# Side-chain requirements of a nanobody interface with a DUF551 protein

The target was a DUF551 domain-containing protein from Enterobacteriaceae, possibly represented here by a single domain. The site combined strand residues, many of them hydrophobic, with loops that included an acidic stretch. The binder was a 118-residue nanobody, numbered sequentially rather than by an antibody scheme.

Target sequence: MHRGFAHSFLDKQEVVMSNNQLTDERIAEFISGITQYARVYPGTDNGNPFPPSEILAAFVELQERRKNDGWIDFNESAPDKLTPVLVMYSGGEMWAAIWSGEYWDDGLDSDEVRNITHWRPMPPMPDQE

Starting nanobody: QVQLVESGGGLVQPGGSLRLSCVDSRSSFNVFLSNWYRQAPGKERELVAALFRNGRTYYADSVKGRFTISRDNAKNTVYLQMRDLKPEDTAVYYCNLIFQDDPLNSPWGQGTQVTVSS

A model of the two together, with the target as the first chain:
Amino acid sequence: MHRGFAHSFLDKQEVVMSNNQLTDERIAEFISGITQYARVYPGTDNGNPFPPSEILAAFVELQERRKNDGWIDFNESAPDKLTPVLVMYSGGEMWAAIWSGEYWDDGLDSDEVRNITHWRPMPPMPDQE
Amino acid sequence: QVQLVESGGGLVQPGGSLRLSCVDSRSSFNVFLSNWYRQAPGKERELVAALFRNGRTYYADSVKGRFTISRDNAKNTVYLQMRDLKPEDTAVYYCNLIFQDDPLNSPWGQGTQVTVSS
Repeated sequence: MHRGFAHSFLDKQEVVMSNNQLTDERIAEFISGITQYARVYPGTDNGNPFPPSEILAAFVELQERRKNDGWIDFNESAPDKLTPVLVMYSGGEMWAAIWSGEYWDDGLDSDEVRNITHWRPMPPMPDQE
Repeated sequence: QVQLVESGGGLVQPGGSLRLSCVDSRSSFNVFLSNWYRQAPGKERELVAALFRNGRTYYADSVKGRFTISRDNAKNTVYLQMRDLKPEDTAVYYCNLIFQDDPLNSPWGQGTQVTVSS
């Protein structure tokens, strides 16, 4: 049984949660460690309520989302209605806009809003120096 | 660094009025989008009002008709006029400005407390 790894893994999860967010480097460490664990202990998915393959898939997905530098594909997900967000036009220009639930309002006087491909939430308040 | 200073909060009775102010200390005139948010204890921060430089405004359904956002560019000040205040409006109110030239550096204020209680 792989009780030792699962216990150590849970201890690391508790520490990481007290820090609010995993770093990109820490995510890569989890991917590497889970991959190595599965290689050392083949067959660990069978009958396991926390299969290493599912845990690995979750971290890989998190890593891929981080690669987009926080930008969200509008075709896959829209922001909450009436929420100011940063947007990326198809030409690569960054701007700010509000999603109405039916259309984008980028605050310009043009009747036609340029094609918006990605969005992200407004940046949080920066730490004090 | 740009610093925003909110003011005008306080304790008020239900049905009362307050006007919040948010001053941009850097004297920047290039604000493209001005926002007021609020956060009540135990709740997520929510947009209250937004104002584009072209004059278009957006309001949360819960404050529509009672709150008015405005900006005085000569004073680098964004206002939130709140009327007919309700206990549900109790929160810390935050100002956020988005500059046309640098949207990723969108400063926030430290917040001003509004308490509506009889």

On the target, the strands contributed L82, P84, L86, M94, W95, A96 and I98, while the loops supplied D105 to D109, M122, P123 and M125, among others. All structures and binding effects described here were computed, and none was measured. Substitutions always refer to the binder.

## 1. F32→W

In CDR1, F32 lay against target W95, A96 and D106 to L108. Tryptophan was predicted to stabilize the complex, and this mutant became the running best. W32 still touched W95 and G107 and added a hydrogen bond to the D106 backbone, probably benefiting from a donor that phenylalanine lacks.

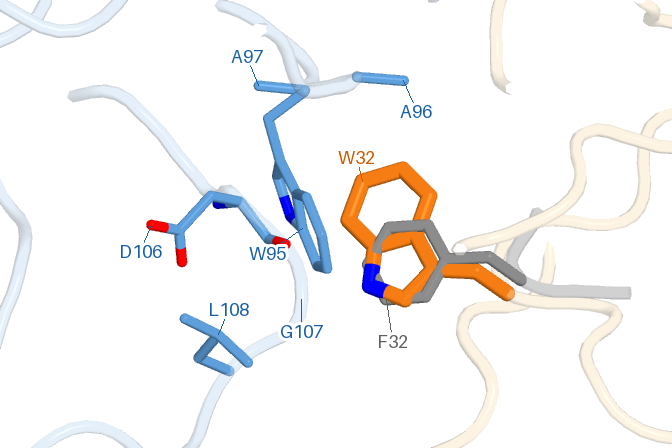
F32→W near target W95, D106 and G107, with the old side chain gray, the new one orange and target residues blue. The close-ups each come from a single predicted structure, whose polar contacts are dashed; the text follows the consensus of the predictions, so the two can differ.

## 2. S106→T

Binder S106, in CDR3, only grazed target M122 and P123. Threonine left predicted stability essentially unchanged and was not retained. Its extra methyl group brought fuller contact with both residues, apparently too little to matter.

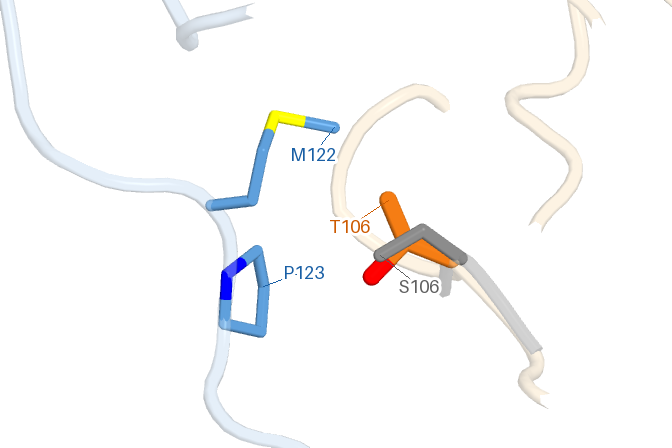
S106→T beside target M122 and P123.

## 3. R56→D

R56 in CDR2 formed a salt bridge with target D105 and a hydrogen bond to the L108 backbone. The substitution was predicted to destabilize the complex. Aspartate lost both interactions and placed a negative charge near D105, a likely repulsion, although binder N54 took over the bond to L108.

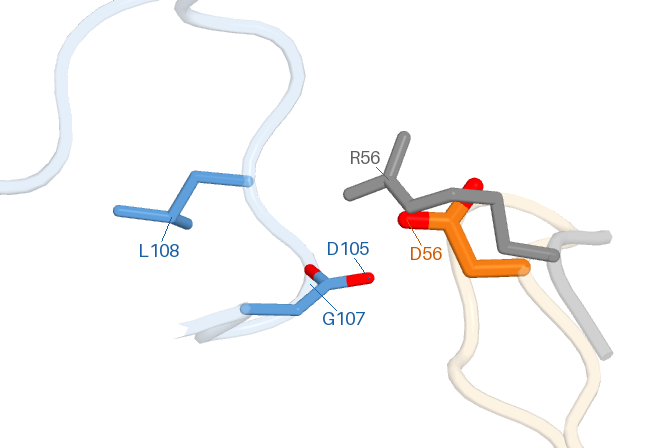
R56→D near target D105 and L108.

## 4. Y59→K

The CDR2 residue Y59 made only glancing contact with target L82. Predicted stability hardly moved with lysine, and the running best stood. K59 was equally peripheral, which probably explained the tolerance.

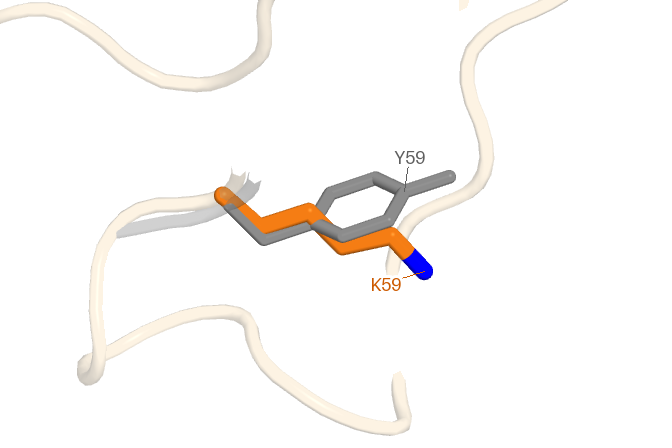
Y59→K, with no target residue near enough to be drawn.

## 5. P103→L

P103 in CDR3 rested on target M94. This mutant was predicted to stabilize the complex and became the running best. Leucine reached W95 as well as M94, suggesting that its longer side chain covered more of this hydrophobic patch.

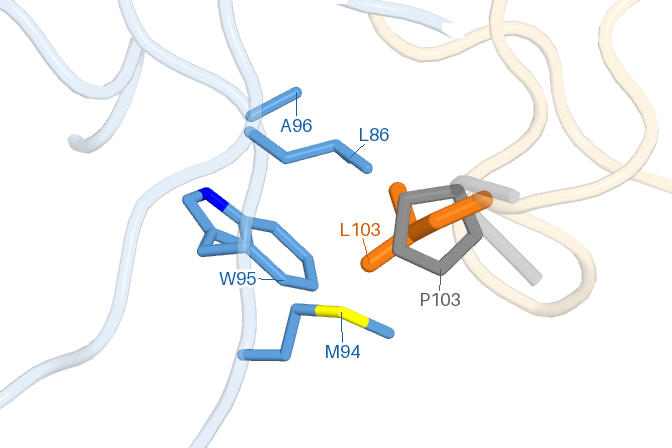
P103→L beside target M94 and W95.

## 6. F52→I/L103→Q

F52 in CDR2 covered target I98 and D105 to G107, while binder L103 touched M94 and W95. Together, the substitutions were predicted to destabilize the complex severely. No reliable binding arrangement emerged. Losing a flat ring and making a hydrophobic contact polar could each have contributed.

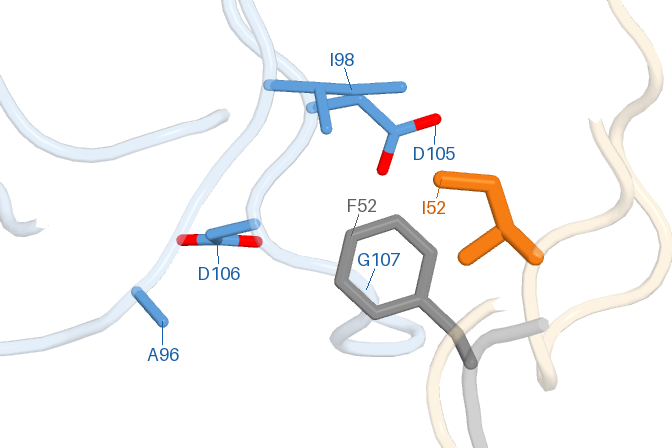
F52→I near target I98 and D105 to G107.

## 7. N35→L/S106→T

N35 in CDR1 lay against target P84, and binder S106 brushed M122. The pair was predicted to stabilize the complex, and both entered the running best. L35 kept the P84 contact and T106 settled against M122, while binder Y58 lost contact with I98. Threonine alone had been neutral earlier, pointing to leucine as a better partner for the nonpolar proline ring, although N35→L was never tested separately.

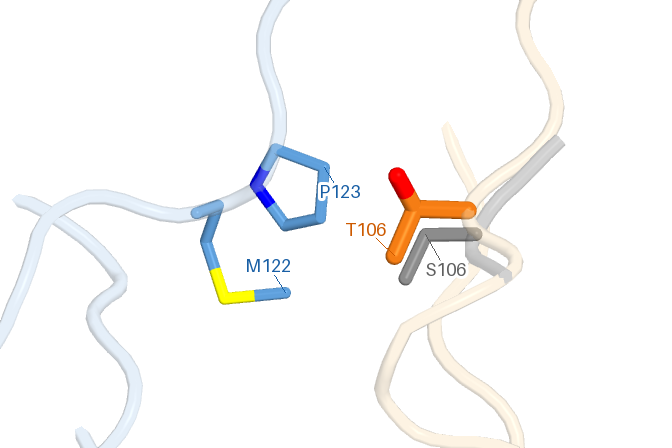
S106→T beside target M122 and P123.

## 8. W32→L

Binder W32 contacted target W95, G107 and L108 and hydrogen-bonded to the D106 backbone. Predicted stability fell with leucine. L32 touched only W95 and A96, so the loss of the ring and its hydrogen bond was the likely cause.

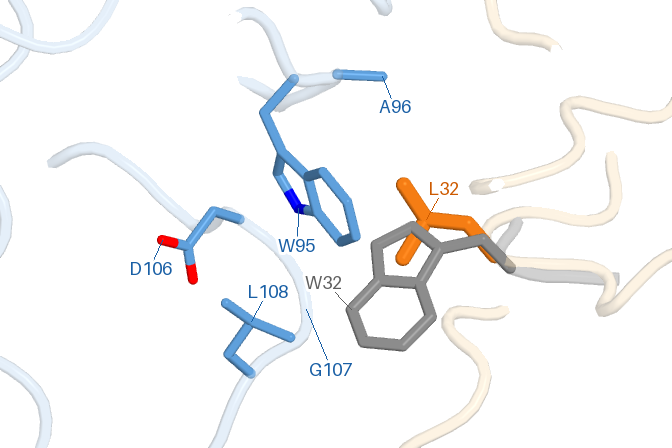
W32→L near target W95, A96 and D106 to L108.

## 9. W32→L/Q100→R

W32 linked target W95 to the acidic loop, and Q100 in CDR3 also leaned on W95. The double mutant was predicted to destabilize the complex. R100 kept its W95 contact and formed a salt bridge with target E93, while L32 touched only W95. The new charge pair apparently could not make up for the missing tryptophan.

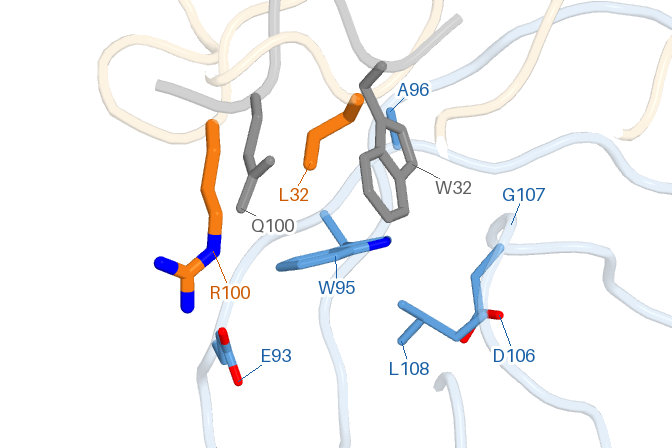
W32→L/Q100→R near target E93, W95 and D106.

## 10. R56→K

Binder R56 engaged both target D105 and the L108 backbone. Lysine was predicted to make the complex less stable. It preserved the salt bridge but not the backbone bond, implying that arginine's branched guanidinium group offered more than charge.

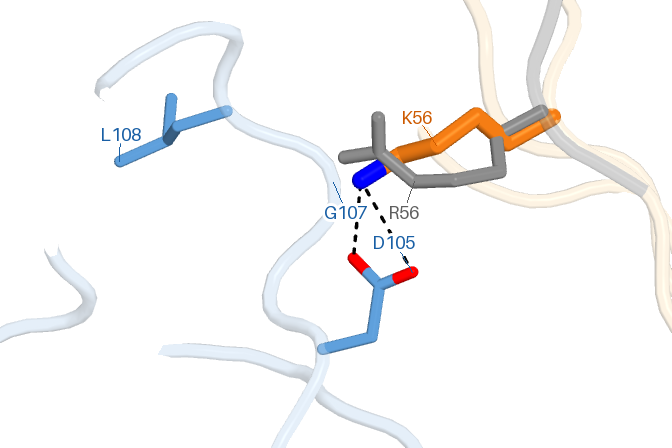
R56→K near target D105 and L108.

## 11. N54→A

N54 in CDR2 hydrogen-bonded to target D109 and the G107 backbone. Destabilization was predicted for this mutant. Alanine scarcely reached either residue, and binder R56 also lost its bond to L108, suggesting that a polar side chain here helped hold the loop.

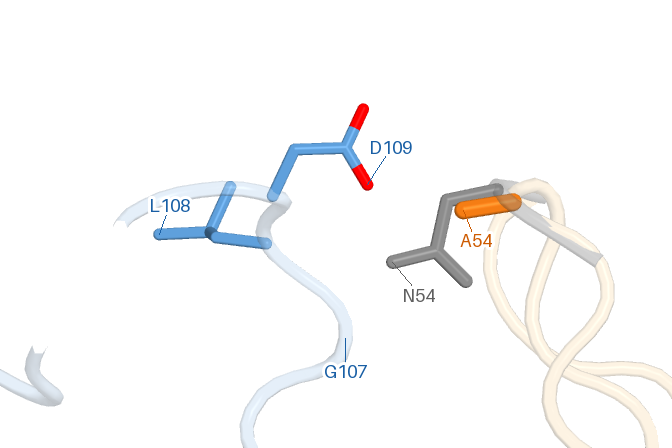
N54→A beside target G107 and D109.

## 12. F52→K

The ring of binder F52 lay across target I98 and D105 to G107. Lysine was predicted to destabilize the complex greatly. The mutant could not be placed on the target with confidence. Despite the nearby aspartates, the position probably needed a flat nonpolar surface more than a positive charge.

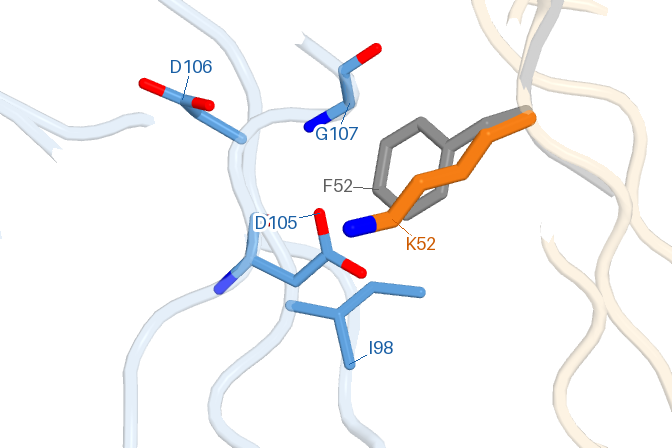
F52→K, overlaid on the earlier design's pose, near target I98 and D105 to G107.

## 13. N54→K

Binder N54 made hydrogen bonds with target G107 and D109. Lysine was predicted to leave the complex about as stable as before and was not adopted. Its salt bridge with D109 seemed to compensate for the lost bonds.

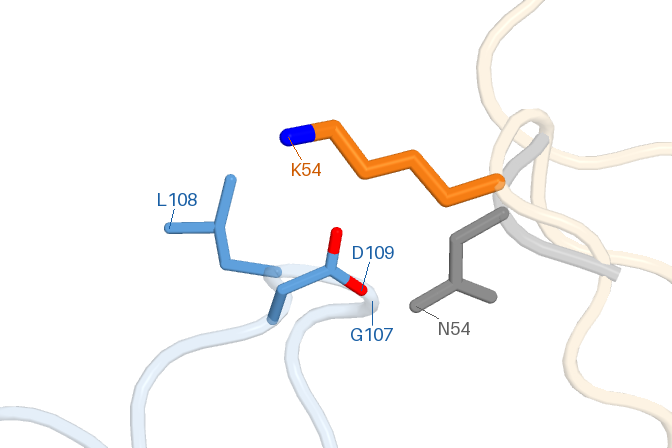
N54→K beside target G107 and D109.

## 14. L33→K/R56→N

L33 in CDR1 touched target P84 and I98, and binder R56 held D105 and the L108 backbone. A large destabilization was predicted. No dependable pose was obtained. The mutant both introduced a charge at a hydrophobic contact and removed the charged partner of D105, and these effects could not be separated.

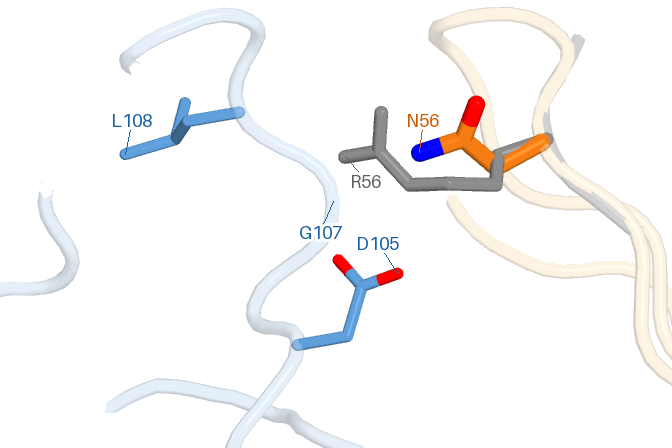
R56→N, overlaid on the earlier design's pose, near target D105 and L108.

## 15. F52→Y/N54→T

Binder F52 rested on target I98 and D105 to G107, while N54 bonded to G107 and D109. This combination was predicted to destabilize the complex strongly. Y52 kept the ring contacts and added hydrogen bonds to the I98 and D105 backbones, whereas T54 only skimmed G107. Losing the N54 bonds may have contributed, but the contacts did not explain so large a drop.

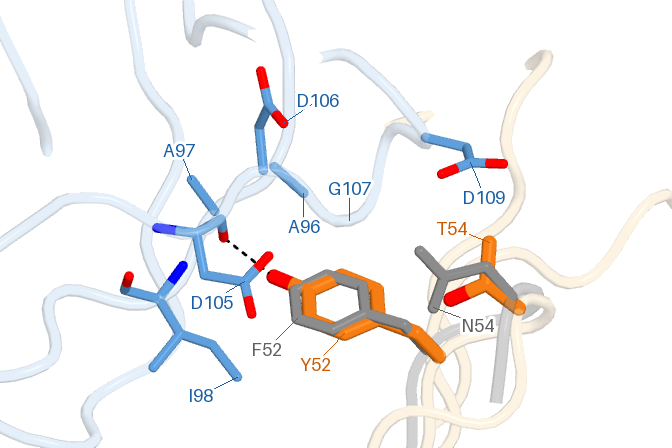
F52→Y/N54→T near target I98, D105, G107 and D109.

## 16. L33→V/Q100→I

Binder L33 contacted target P84 and I98, and Q100 lay on W95. Predicted stability dropped sharply. I100 still touched W95, but V33 made no persistent contact. Valine may have been too short, although neither substitution was tested alone.

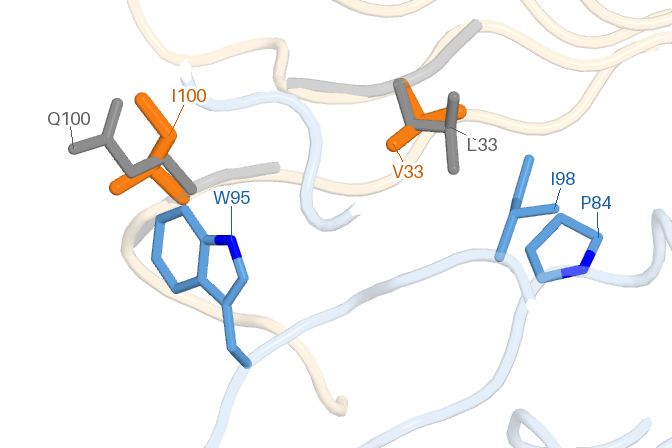
L33→V/Q100→I near target P84, W95 and I98.

## 17. L103→F

Binder L103 sat against target M94 and W95. Phenylalanine was predicted to destabilize the complex. It kept both contacts and reached L86, while framework L47 lost contact with target L82. The bulkier ring may have shifted the binder, though the contacts left the cause uncertain.

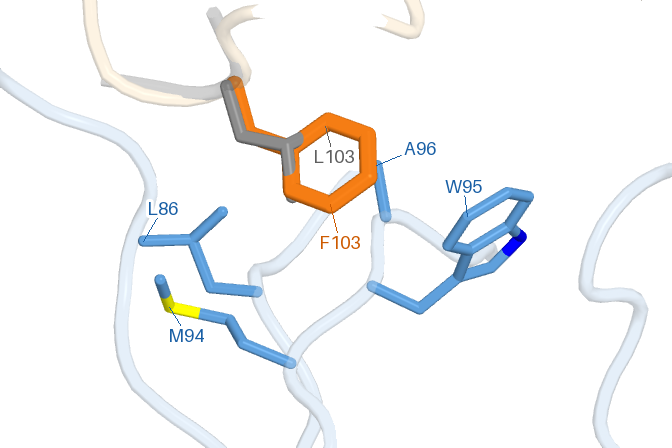
L103→F beside target L86, M94 and W95.

## 18. W32→H

Binder W32 touched target W95, G107 and L108 and bonded to the D106 backbone. Histidine had no appreciable effect on predicted stability, so tryptophan stayed. H32 lay against W95 and A96, hydrogen-bonding to W95 and the A96 backbone. An aromatic ring with a hydrogen bond apparently sufficed, even with different partners.

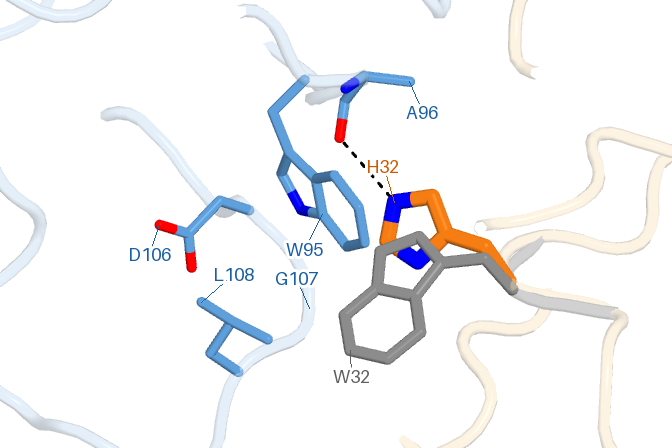
W32→H near target W95, A96 and D106.

## What the predictions favored

The best design overall was mutant 7, carrying F32→W/N35→L/P103→L/S106→T. Its complex was predicted to be far more stable than the starting one, with moderate confidence in the modelled interface.

Final nanobody: QVQLVESGGGLVQPGGSLRLSCVDSRSSFNVWLSLWYRQAPGKERELVAALFRNGRTYYADSVKGRFTISRDNAKNTVYLQMRDLKPEDTAVYYCNLIFQDDLLNTPWGQGTQVTVSS

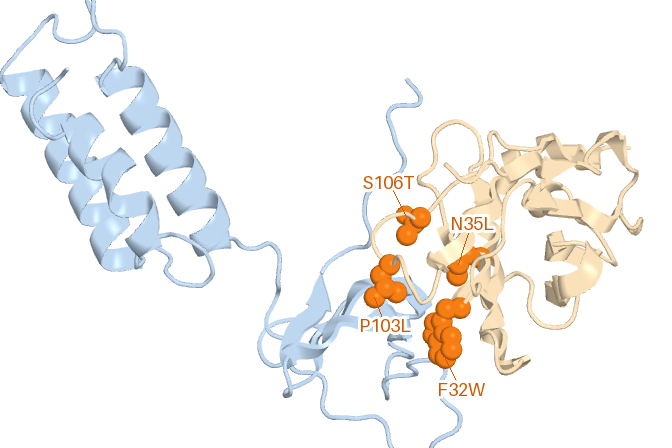
The final complex, with the target pale blue, the binder pale orange and side chains differing from the start as orange spheres.

Along the target's acidic loop, the predictions favored phenylalanine at binder position 52 and arginine at 56, which engaged both D105 and the backbone. Position 54 needed a polar partner for D109, either asparagine or lysine. Between this loop and target W95, position 32 did best with a hydrogen-bonding aromatic, tryptophan or histidine.

On the strands, leucine was favored at binder position 103, against target M94 and W95. It was also favored at 33 and 35, against P84, though that evidence came from double mutants. Binder positions 59 and 106 tolerated the substitutions tried.

The predictions argued against lysine at 52, aspartate or lysine at 56, alanine at 54, leucine at 32 and phenylalanine at 103. Shortening or charging residue 33 also appeared risky. Overall, they favored well-fitted nonpolar side chains on the strands, and polar groups able to reach the loop's aspartates and backbone.